Researcher: The target is a maltose O-acetyltransferase from Bacillota, possibly just one domain: MGEYYYKVINRIIGKIKQYFWKIVFRKNLKIGNKSVIYPGCHFMIEKNGKIEIGNECFFNRNCSFTSLGKISIGNNCIFGENVKIYDHNHKHVIGSKPFKKQGYEIDKVSIGDNVWVGSDVIILPGVEIGKNVVIAAGAIVTKSVEENKIYISNKKILEGTNGVTI

The starting binder is a nanobody, numbered sequentially rather than by an antibody scheme: EVQLQASGGGFVQPGGSLRLSCAASGATVSTLSMGWFRQAPGKEREFVSAIISMRGDRHYYADSVKGRFTISRDNSKNTVYLQMNSLRAEDTATYYCAWLDMGGRRGGGVYWGQGTQVTVSS

Predicted structure:
Amino acid sequence: MGEYYYKVINRIIGKIKQYFWKIVFRKNLKIGNKSVIYPGCHFMIEKNGKIEIGNECFFNRNCSFTSLGKISIGNNCIFGENVKIYDHNHKHVIGSKPFKKQGYEIDKVSIGDNVWVGSDVIILPGVEIGKNVVIAAGAIVTKSVEENKIYISNKKILEGTNGVTI
Amino acid sequence: EVQLQASGGGFVQPGGSLRLSCAASGATVSTLSMGWFRQAPGKEREFVSAIISMRGDRHYYADSVKGRFTISRDNSKNTVYLQMNSLRAEDTATYYCAWLDMGGRRGGGVYWGQGTQVTVSS
Repeated sequence: MGEYYYKVINRIIGKIKQYFWKIVFRKNLKIGNKSVIYPGCHFMIEKNGKIEIGNECFFNRNCSFTSLGKISIGNNCIFGENVKIYDHNHKHVIGSKPFKKQGYEIDKVSIGDNVWVGSDVIILPGVEIGKNVVIAAGAIVTKSVEENKIYISNKKILEGTNGVTI
Repeated sequence: EVQLQASGGGFVQPGGSLRLSCAASGATVSTLSMGWFRQAPGKEREFVSAIISMRGDRHYYADSVKGRFTISRDNSKNTVYLQMNSLRAEDTATYYCAWLDMGGRRGGGVYWGQGTQVTVSS
């Protein structure tokens, strides 16, 4: 019984946040029909940034997307908890200006249709993810991923009964 | 804890067929996203096939095996299968079944079973 009300409440809160974001960001934010965003998600768009999300996507709790350029997501994508997407990095030129005033390097991020992104995934600037890709939980996506592939971060060492080093 | 047990490997002639099985314990296979990977000597472990349990079952295949291999699930036996047809010498490898963690559990990523050897030779 409680799980039903939990899901209903989360959907209501998500719709309120979507309404708020659409007002604040206007034309710079597009969220397609039937997309669901759970509580704790943060979408931030600065001046020239854009976030475009297709239809029938699901975003679990605490996802964080910050765009200064463009983050585009296709239809029917599923995101686990705590997924982060950034299309920019701070510039760090020592000796010219304070870091705060140096601006950003921007490289768009695109995600195709029917992508499943596991929990705790980080997607770095410039990454293009093809349709039907699955990204395992905990991955740090540093390179573009061709369609119909499964991505597993090779920098994670799994310590278990198998003892496999990736 | 989820435990995976792969079986069904063996020797086969080119053009032959084998069926690999991966039995799961500690979880119901109908709720797991599971896959098959393989590793030939001197090569990195590569993706073969997966059945992803999300909004129904999705079936994934590496390009090298599409049309020849079929992944399936039998919930009554709590087992995932890989039917391998039209086998070729390049399919020779140790095959591993794996559970693909998508839900943010501790450790994240992939949990491996023991491998089973497939050898395709004349």

Where does it sit?

Modeller: Its CDR2 covers the target's Ile78, Asn114 and Trp116, its CDR3 runs along target Ser119 and Ala137, and its framework meets target Val134, Ile150 and Ile152. All structures and outcomes here are computed, with no experimental confirmation. Each step is compared with the baseline, the best design so far.

Researcher: What do Leu100Ile and Gly108Arg, in CDR3, do to the interaction?

Modeller: They are predicted to tighten it, and both enter the baseline. Position 100 trades a faint touch on target Ile150 for one on Ala136, while 108 still grazes target Ala137. Such light contacts don't explain the gain.

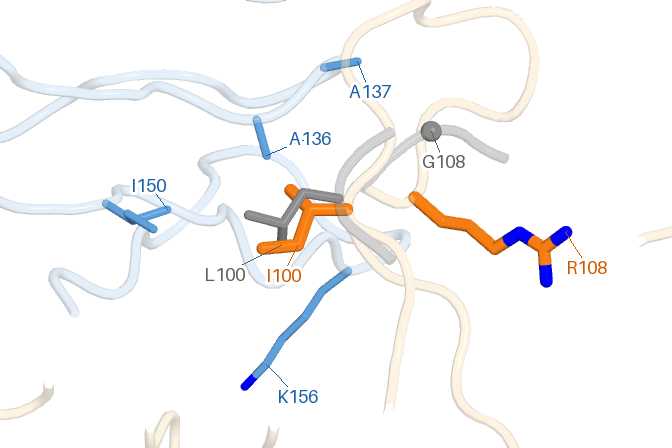
Leu100Ile and Gly108Arg near target Ala136, Ala137 and Ile150, with old side chains gray, new ones orange and target residues blue. The close-ups each come from a single predicted structure, whose polar contacts are dashed; only those that persist from model to model count as bonds in the text.

Researcher: Good or bad for binding: Gly103Asn with Arg105Tyr?

Modeller: Neither, by prediction, so the baseline stays. In CDR3, Asn103 only brushes target Ser119 and Ala137, as glycine does, and neither residue at 105 makes a lasting contact.

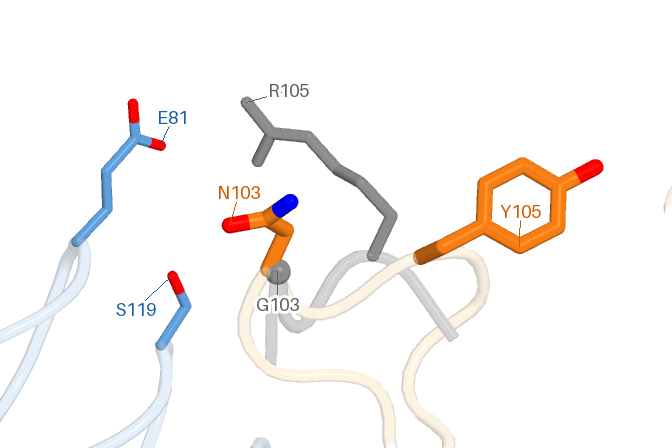
Gly103Asn and Arg105Tyr with target Glu81 and Ser119.

Researcher: Explain what Arg55Ile, Arg58Lys and Gly103Glu do.

Modeller: They impair predicted binding and are dropped. The two CDR2 arginines hydrogen-bond to the target backbone, Arg55 at Glu56 and Arg58 at Asn114. Isoleucine cannot donate such a bond, lysine merely grazes Asn114, and the binder shifts. These losses probably outweigh Glu103's new backbone bond to target Ser119.

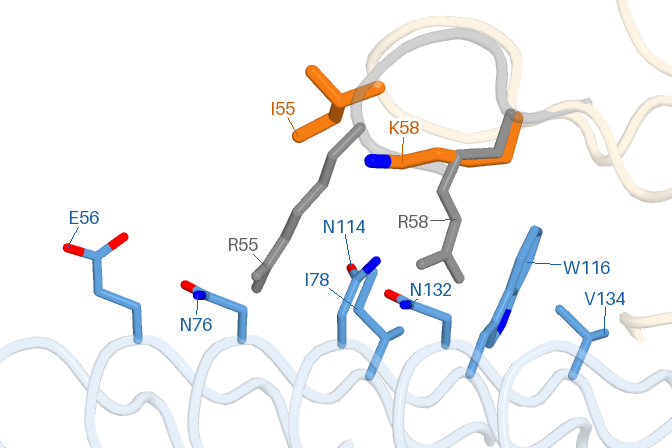
Arg55Ile and Arg58Lys with target Glu56, Ile78 and Asn114.

Researcher: Suppose I say Ser33Gln, Ser53Ile and Val110Ile would impair recognition. True?

Modeller: Not true; predicted recognition improves, and all three join the baseline. In CDR1, the longer Gln33 rests against target Trp116, which serine hardly reaches. CDR2's Ile53 still only skims that ring, and CDR3's Ile110 keeps valine's contact with target Ile152. Binder Met54 and Arg55 also gain contacts with target Asn114 and Asn76, respectively. Fuller packing may help, though no edit is isolated.

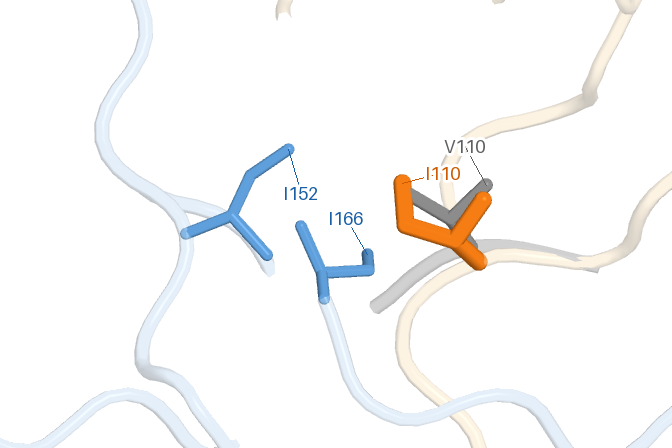
Val110Ile with target Ile152 and Ile166.

Researcher: Would Asp101Tyr and Gly103Tyr leave binding unaffected?

Modeller: Yes, essentially, in the prediction; neither is kept. CDR3's position 101 bonds to target Ala137 backbone to backbone, which tyrosine can do too, and 103 remains peripheral. New framework contacts with target Ile166 bring no evident benefit.

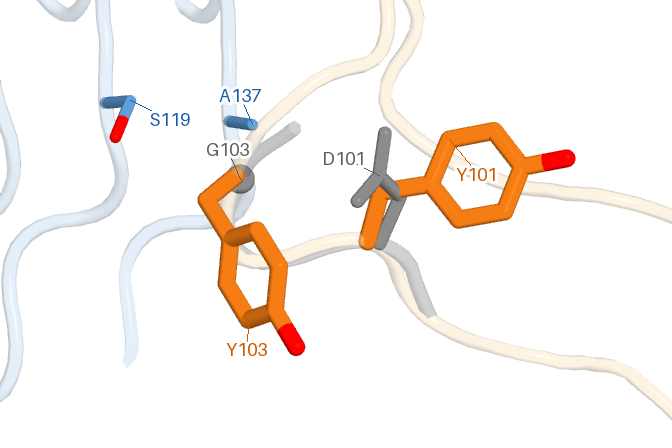
Asp101Tyr and Gly103Tyr with target Ser119 and Ala137.

Researcher: What do Arg58Gly and Gly107Asn do to the interaction?

Modeller: They are expected to loosen it and are discarded. In this baseline Arg58 bonds to the target backbone at both Asn114 and Asn132. Glycine loses both bonds, the likely cause, and the binder moves. CDR3's position 107 has no stable contact either way.

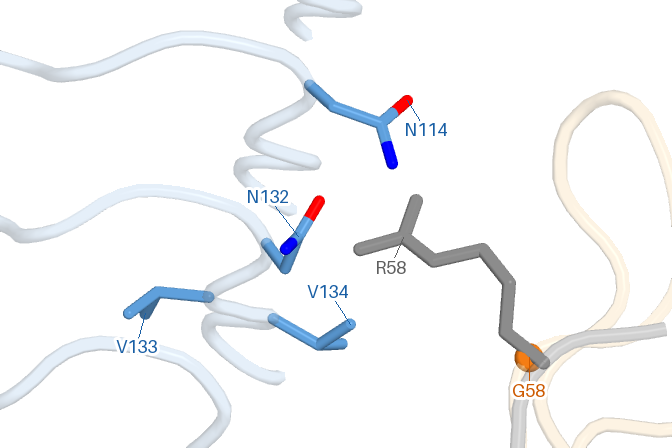
Arg58Gly with target Asn114 and Asn132.

Researcher: Good or bad: Ile100Tyr with Arg108Tyr?

Modeller: Very bad for predicted binding, so the baseline stands. Ile100 lightly touches target Ala136 and Ile150, and Arg108 grazes target Thr161. The rings may crowd CDR3, but the variant has no reliable placement from which to judge.

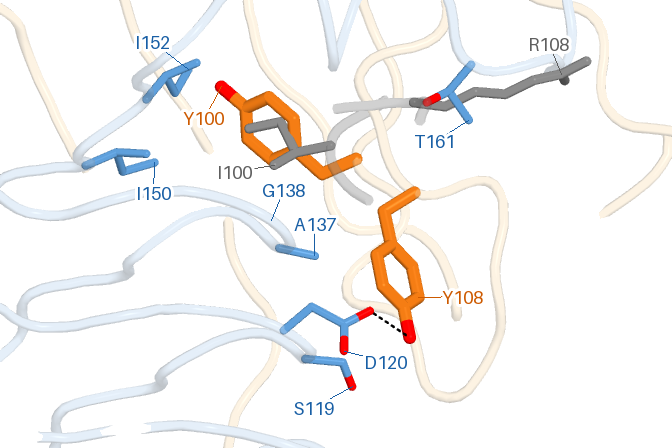
Ile100Tyr and Arg108Tyr with target Ala137, Ile150 and Thr161.

Researcher: Explain the effect of Arg55Tyr, Ile100Leu and Ile110Val.

Modeller: Modelled binding is impaired, and none is kept. Tyr55 still lies against target Asn76 and Ile78 but lacks arginine's bonds to the backbone of Glu56 and Asn76, so packing alone seems insufficient. Val110 retains target Ile152. Leu100 settles against target Ala136, while binder Met102 loses both that residue and Ile135.

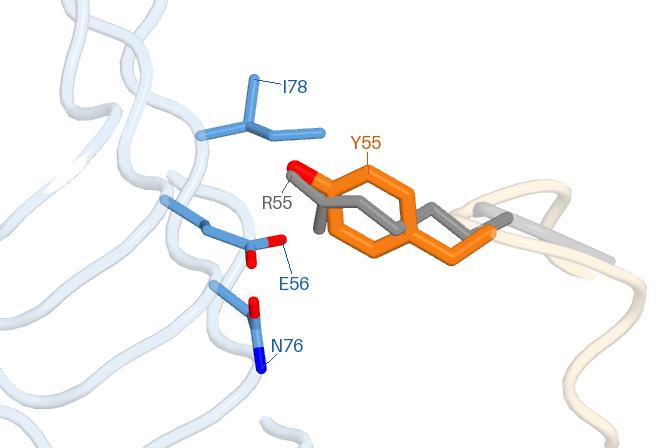
Arg55Tyr with target Glu56, Asn76 and Ile78.

Researcher: Gln33Leu and Arg108Tyr would impair recognition: true?

Modeller: True, and severely, by prediction; both are dropped. Tyr108 bonds to target Asp120 and presses against Ala137 and Gly138, but Leu33 gives up target Trp116. The binder shifts, and its Ile52 loses target Val134 and Ile150. The new contacts may come at the expense of the established fit.

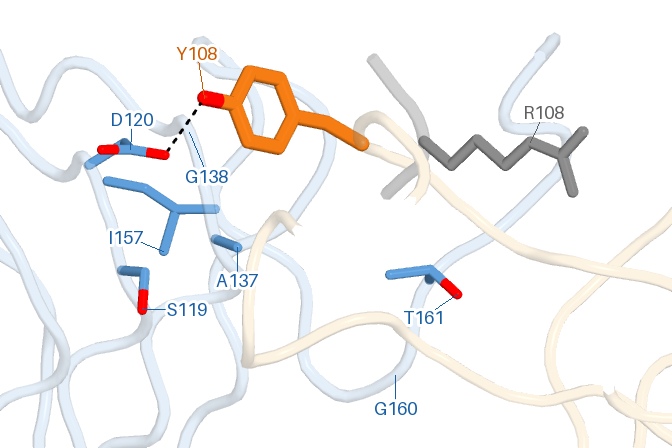
Arg108Tyr with target Asp120, Ala137 and Gly138.

Researcher: Is it true that Met54Leu and Arg108Gly would leave binding unaffected?

Modeller: No, predicted binding drops, and the baseline stays. CDR2's Met54 spans target Ile78, Asn114 and Trp116. The shorter, branched leucine misses Asn114, and neighbouring Arg55 loses its packing and its bond to target Glu56. Gly108 just brushes target Ala137, though losing that arginine may also matter.

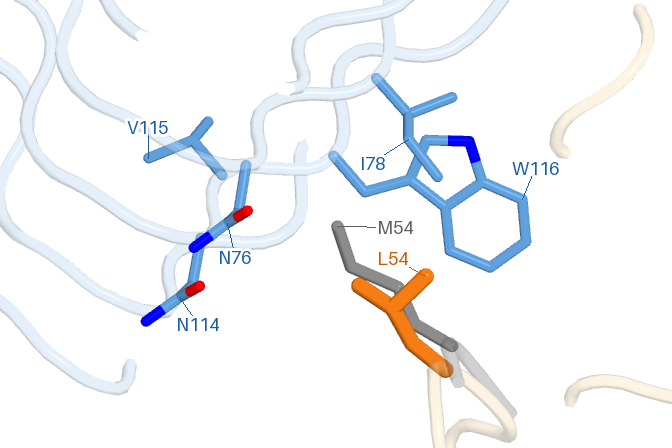
Met54Leu with target Ile78, Asn114 and Trp116.

Researcher: Say what Met54Lys, Arg55Leu and Gly107Phe do to the interaction.

Modeller: They loosen it in the model and are discarded. The binder shifts, leaving Lys54 and Leu55 against only target Trp116, while Phe107 finds no steady partner. Lysine's charge probably suits this largely hydrophobic patch poorly, and leucine cannot replace arginine's hydrogen bonds.

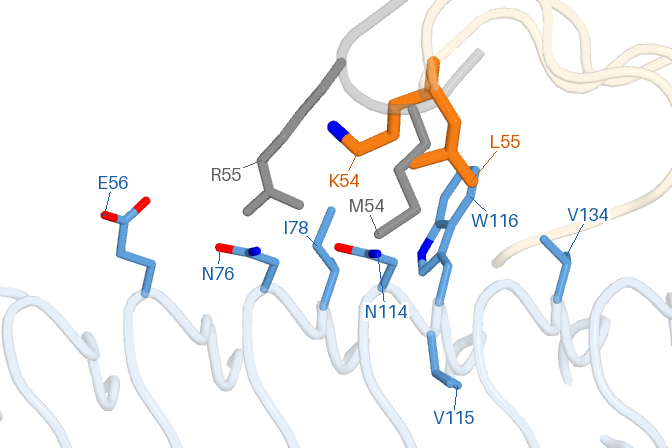
Met54Lys and Arg55Leu with target Glu56, Ile78 and Trp116.

Researcher: Good or bad: Arg58Tyr with Arg106Leu?

Modeller: Bad for predicted binding; neither is kept. Tyr58 bonds to and packs against target Asn114, but arginine's two backbone bonds are gone. Binder Arg55 also loses target Asn76 and Ile78. CDR3's position 106 stays clear of the target.

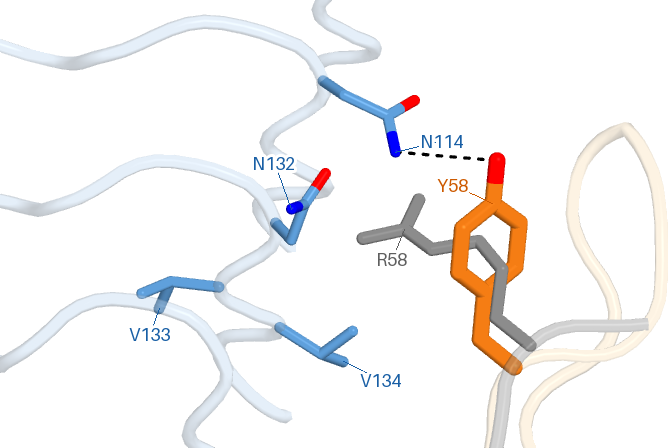
Arg58Tyr with target Asn114 and Asn132.

Researcher: Explain what Arg58Tyr does alongside Gly107Arg.

Modeller: The pair impairs computed binding and is dropped. Tyr58 again holds target Asn114 without Asn132, and Arg107 makes no lasting contact. The repeated loss points toward position 58, where a single hydroxyl seems a poor substitute for arginine's several donors.

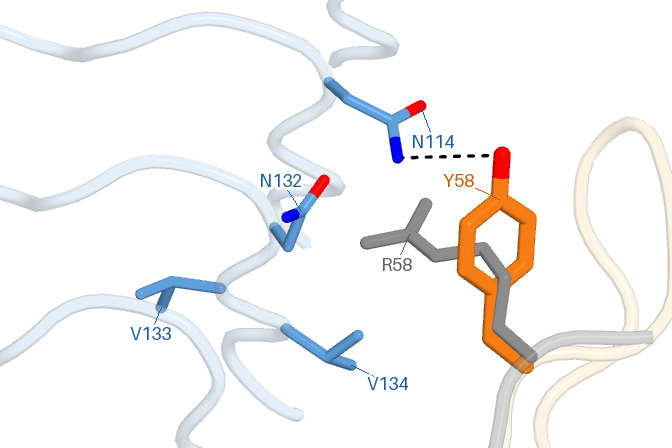
Arg58Tyr with target Asn114, Asn132 and Val134.

Researcher: Asp101Gly and Gly103Arg would impair recognition: true?

Modeller: True; predicted recognition falls sharply, so the baseline stands. No trustworthy placement emerges, leaving the cause uncertain. Glycine may make the backbone that bonds to target Ala137 too flexible, or arginine may fit poorly beside target Ser119.

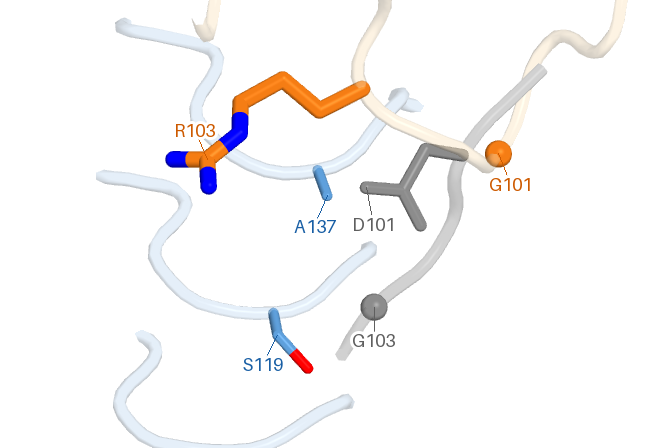
Asp101Gly and Gly103Arg laid onto the baseline's pose, with target Ser119 and Ala137.

Researcher: Would Met54Asp and Ile110Val leave binding unaffected?

Modeller: No, it is expected to drop, and both are discarded. Of methionine's target partners, short, charged Asp54 keeps only Trp116, and binder Arg55 loses its bond to target Glu56. Val110 still meets target Ile152, making position 54 the likelier cause.

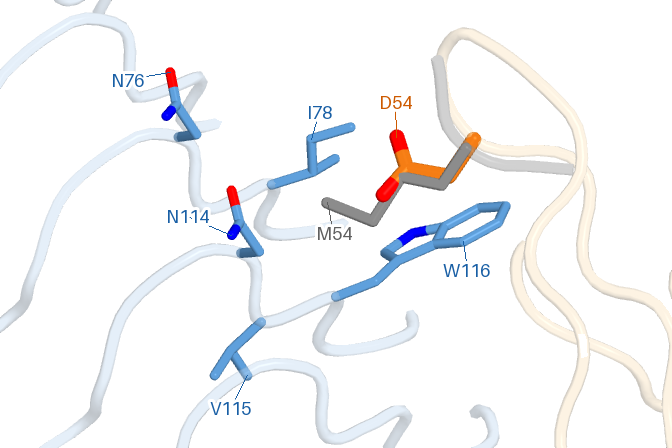
Met54Asp with target Ile78, Asn114 and Trp116.

Researcher: What do Met102Val and Gly103Ser do to the interaction?

Modeller: Nothing notable; it is predicted to hold, and the baseline stays. CDR3's Val102 loses target Ile135 and Ala136 but keeps Trp116, Val134 and the backbone bond to Ser119. Ser103 adds another bond to Ser119, perhaps offsetting this and some lost framework contacts.

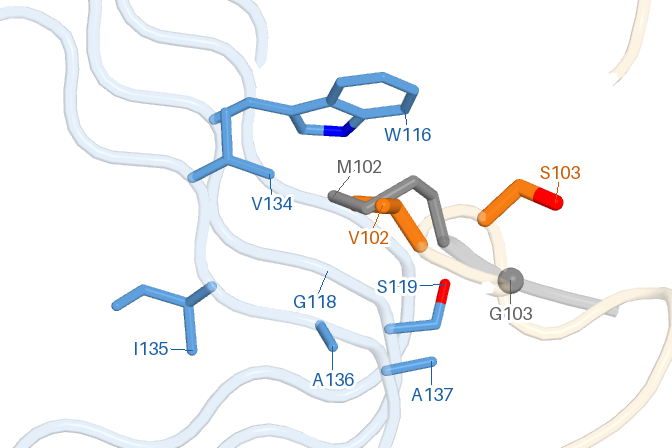
Met102Val and Gly103Ser with target Trp116, Ser119 and Val134.

Researcher: Good or bad on the present baseline: Gly103Asn with Arg105Tyr?

Modeller: Good for predicted binding, and both are adopted, although this pair is neutral on the earlier baseline. Position 103 still skims target Ser119 and Ala137, and 105 still has no steady partner, so the contacts offer no explanation.

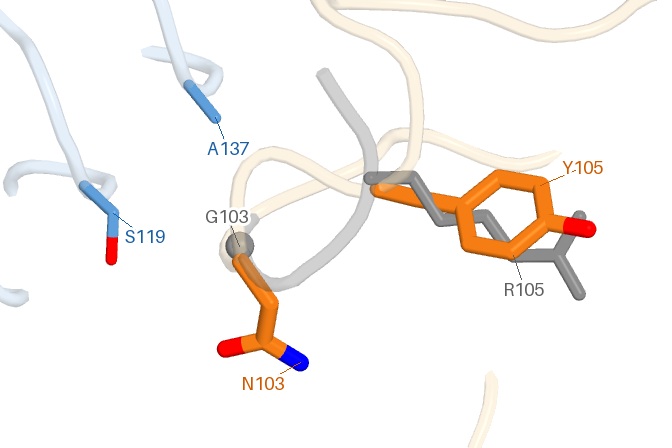
Gly103Asn and Arg105Tyr with target Ser119 and Ala137.

Researcher: Explain what Met102His and Gly109Met do.

Modeller: They greatly impair predicted binding and are dropped, with no dependable placement to inspect. Polar histidine may suit the hydrophobic surface at target Trp116 and Val134 poorly. Methionine may also lack room where CDR3's Gly109 passes target Ala136, Ala137 and Ile152.

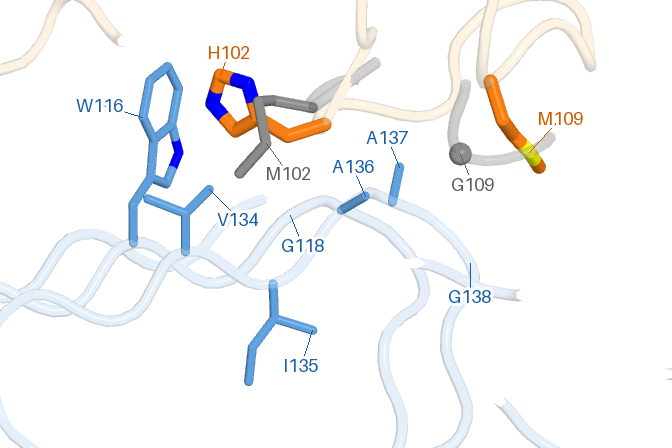
Met102His and Gly109Met laid onto the baseline's pose, with target Trp116, Val134 and Ala136.

Researcher: Which design comes out best?

Modeller: The one carrying Ser33Gln, Ser53Ile, Leu100Ile, Gly103Asn, Arg105Tyr, Gly108Arg and Val110Ile. It has a confidently modelled interface and is predicted to bind far better than the start: EVQLQASGGGFVQPGGSLRLSCAASGATVSTLQMGWFRQAPGKEREFVSAIIIMRGDRHYYADSVKGRFTISRDNSKNTVYLQMNSLRAEDTATYYCAWIDMNGYRGRGIYWGQGTQVTVSS

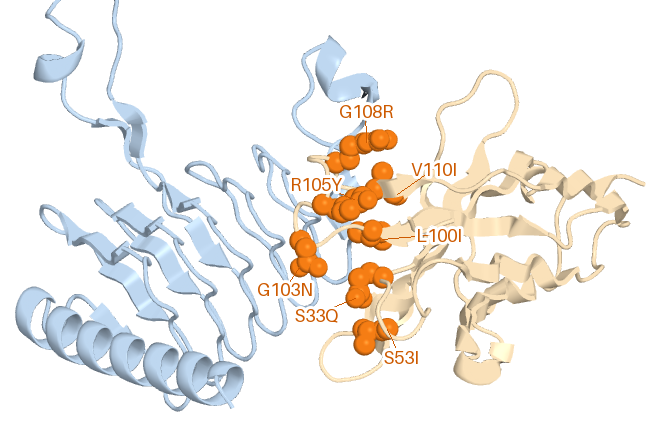
The final complex, with the target pale blue, the binder pale orange and the changed side chains as orange spheres.

Researcher: What does this target want from a binder?

Modeller: The predictions favor covering target Trp116, Val134, Ile150 and Ile152 with uncharged, mostly hydrophobic side chains: binder Gln33, Phe47, Ile52, Met54, Tyr60, Ile100, Met102 and Ile110. Position 54 seems to need methionine's length and flexibility, while 102 accepts valine, at least beside Ser103.

They also favor arginines at binder positions 55 and 58, donating hydrogen bonds to the target backbone around Glu56, Asn76 and Asn114, and a CDR3 backbone at 101 and 102 that pairs with target Ala137 and Ser119.

They argue against replacing those arginines, putting charge at 54 or placing tyrosine at 108. Tyr100, Gly101, His102, Arg103 and Met109 are also suspect. Because every step combines edits, these preferences for individual positions remain inferences.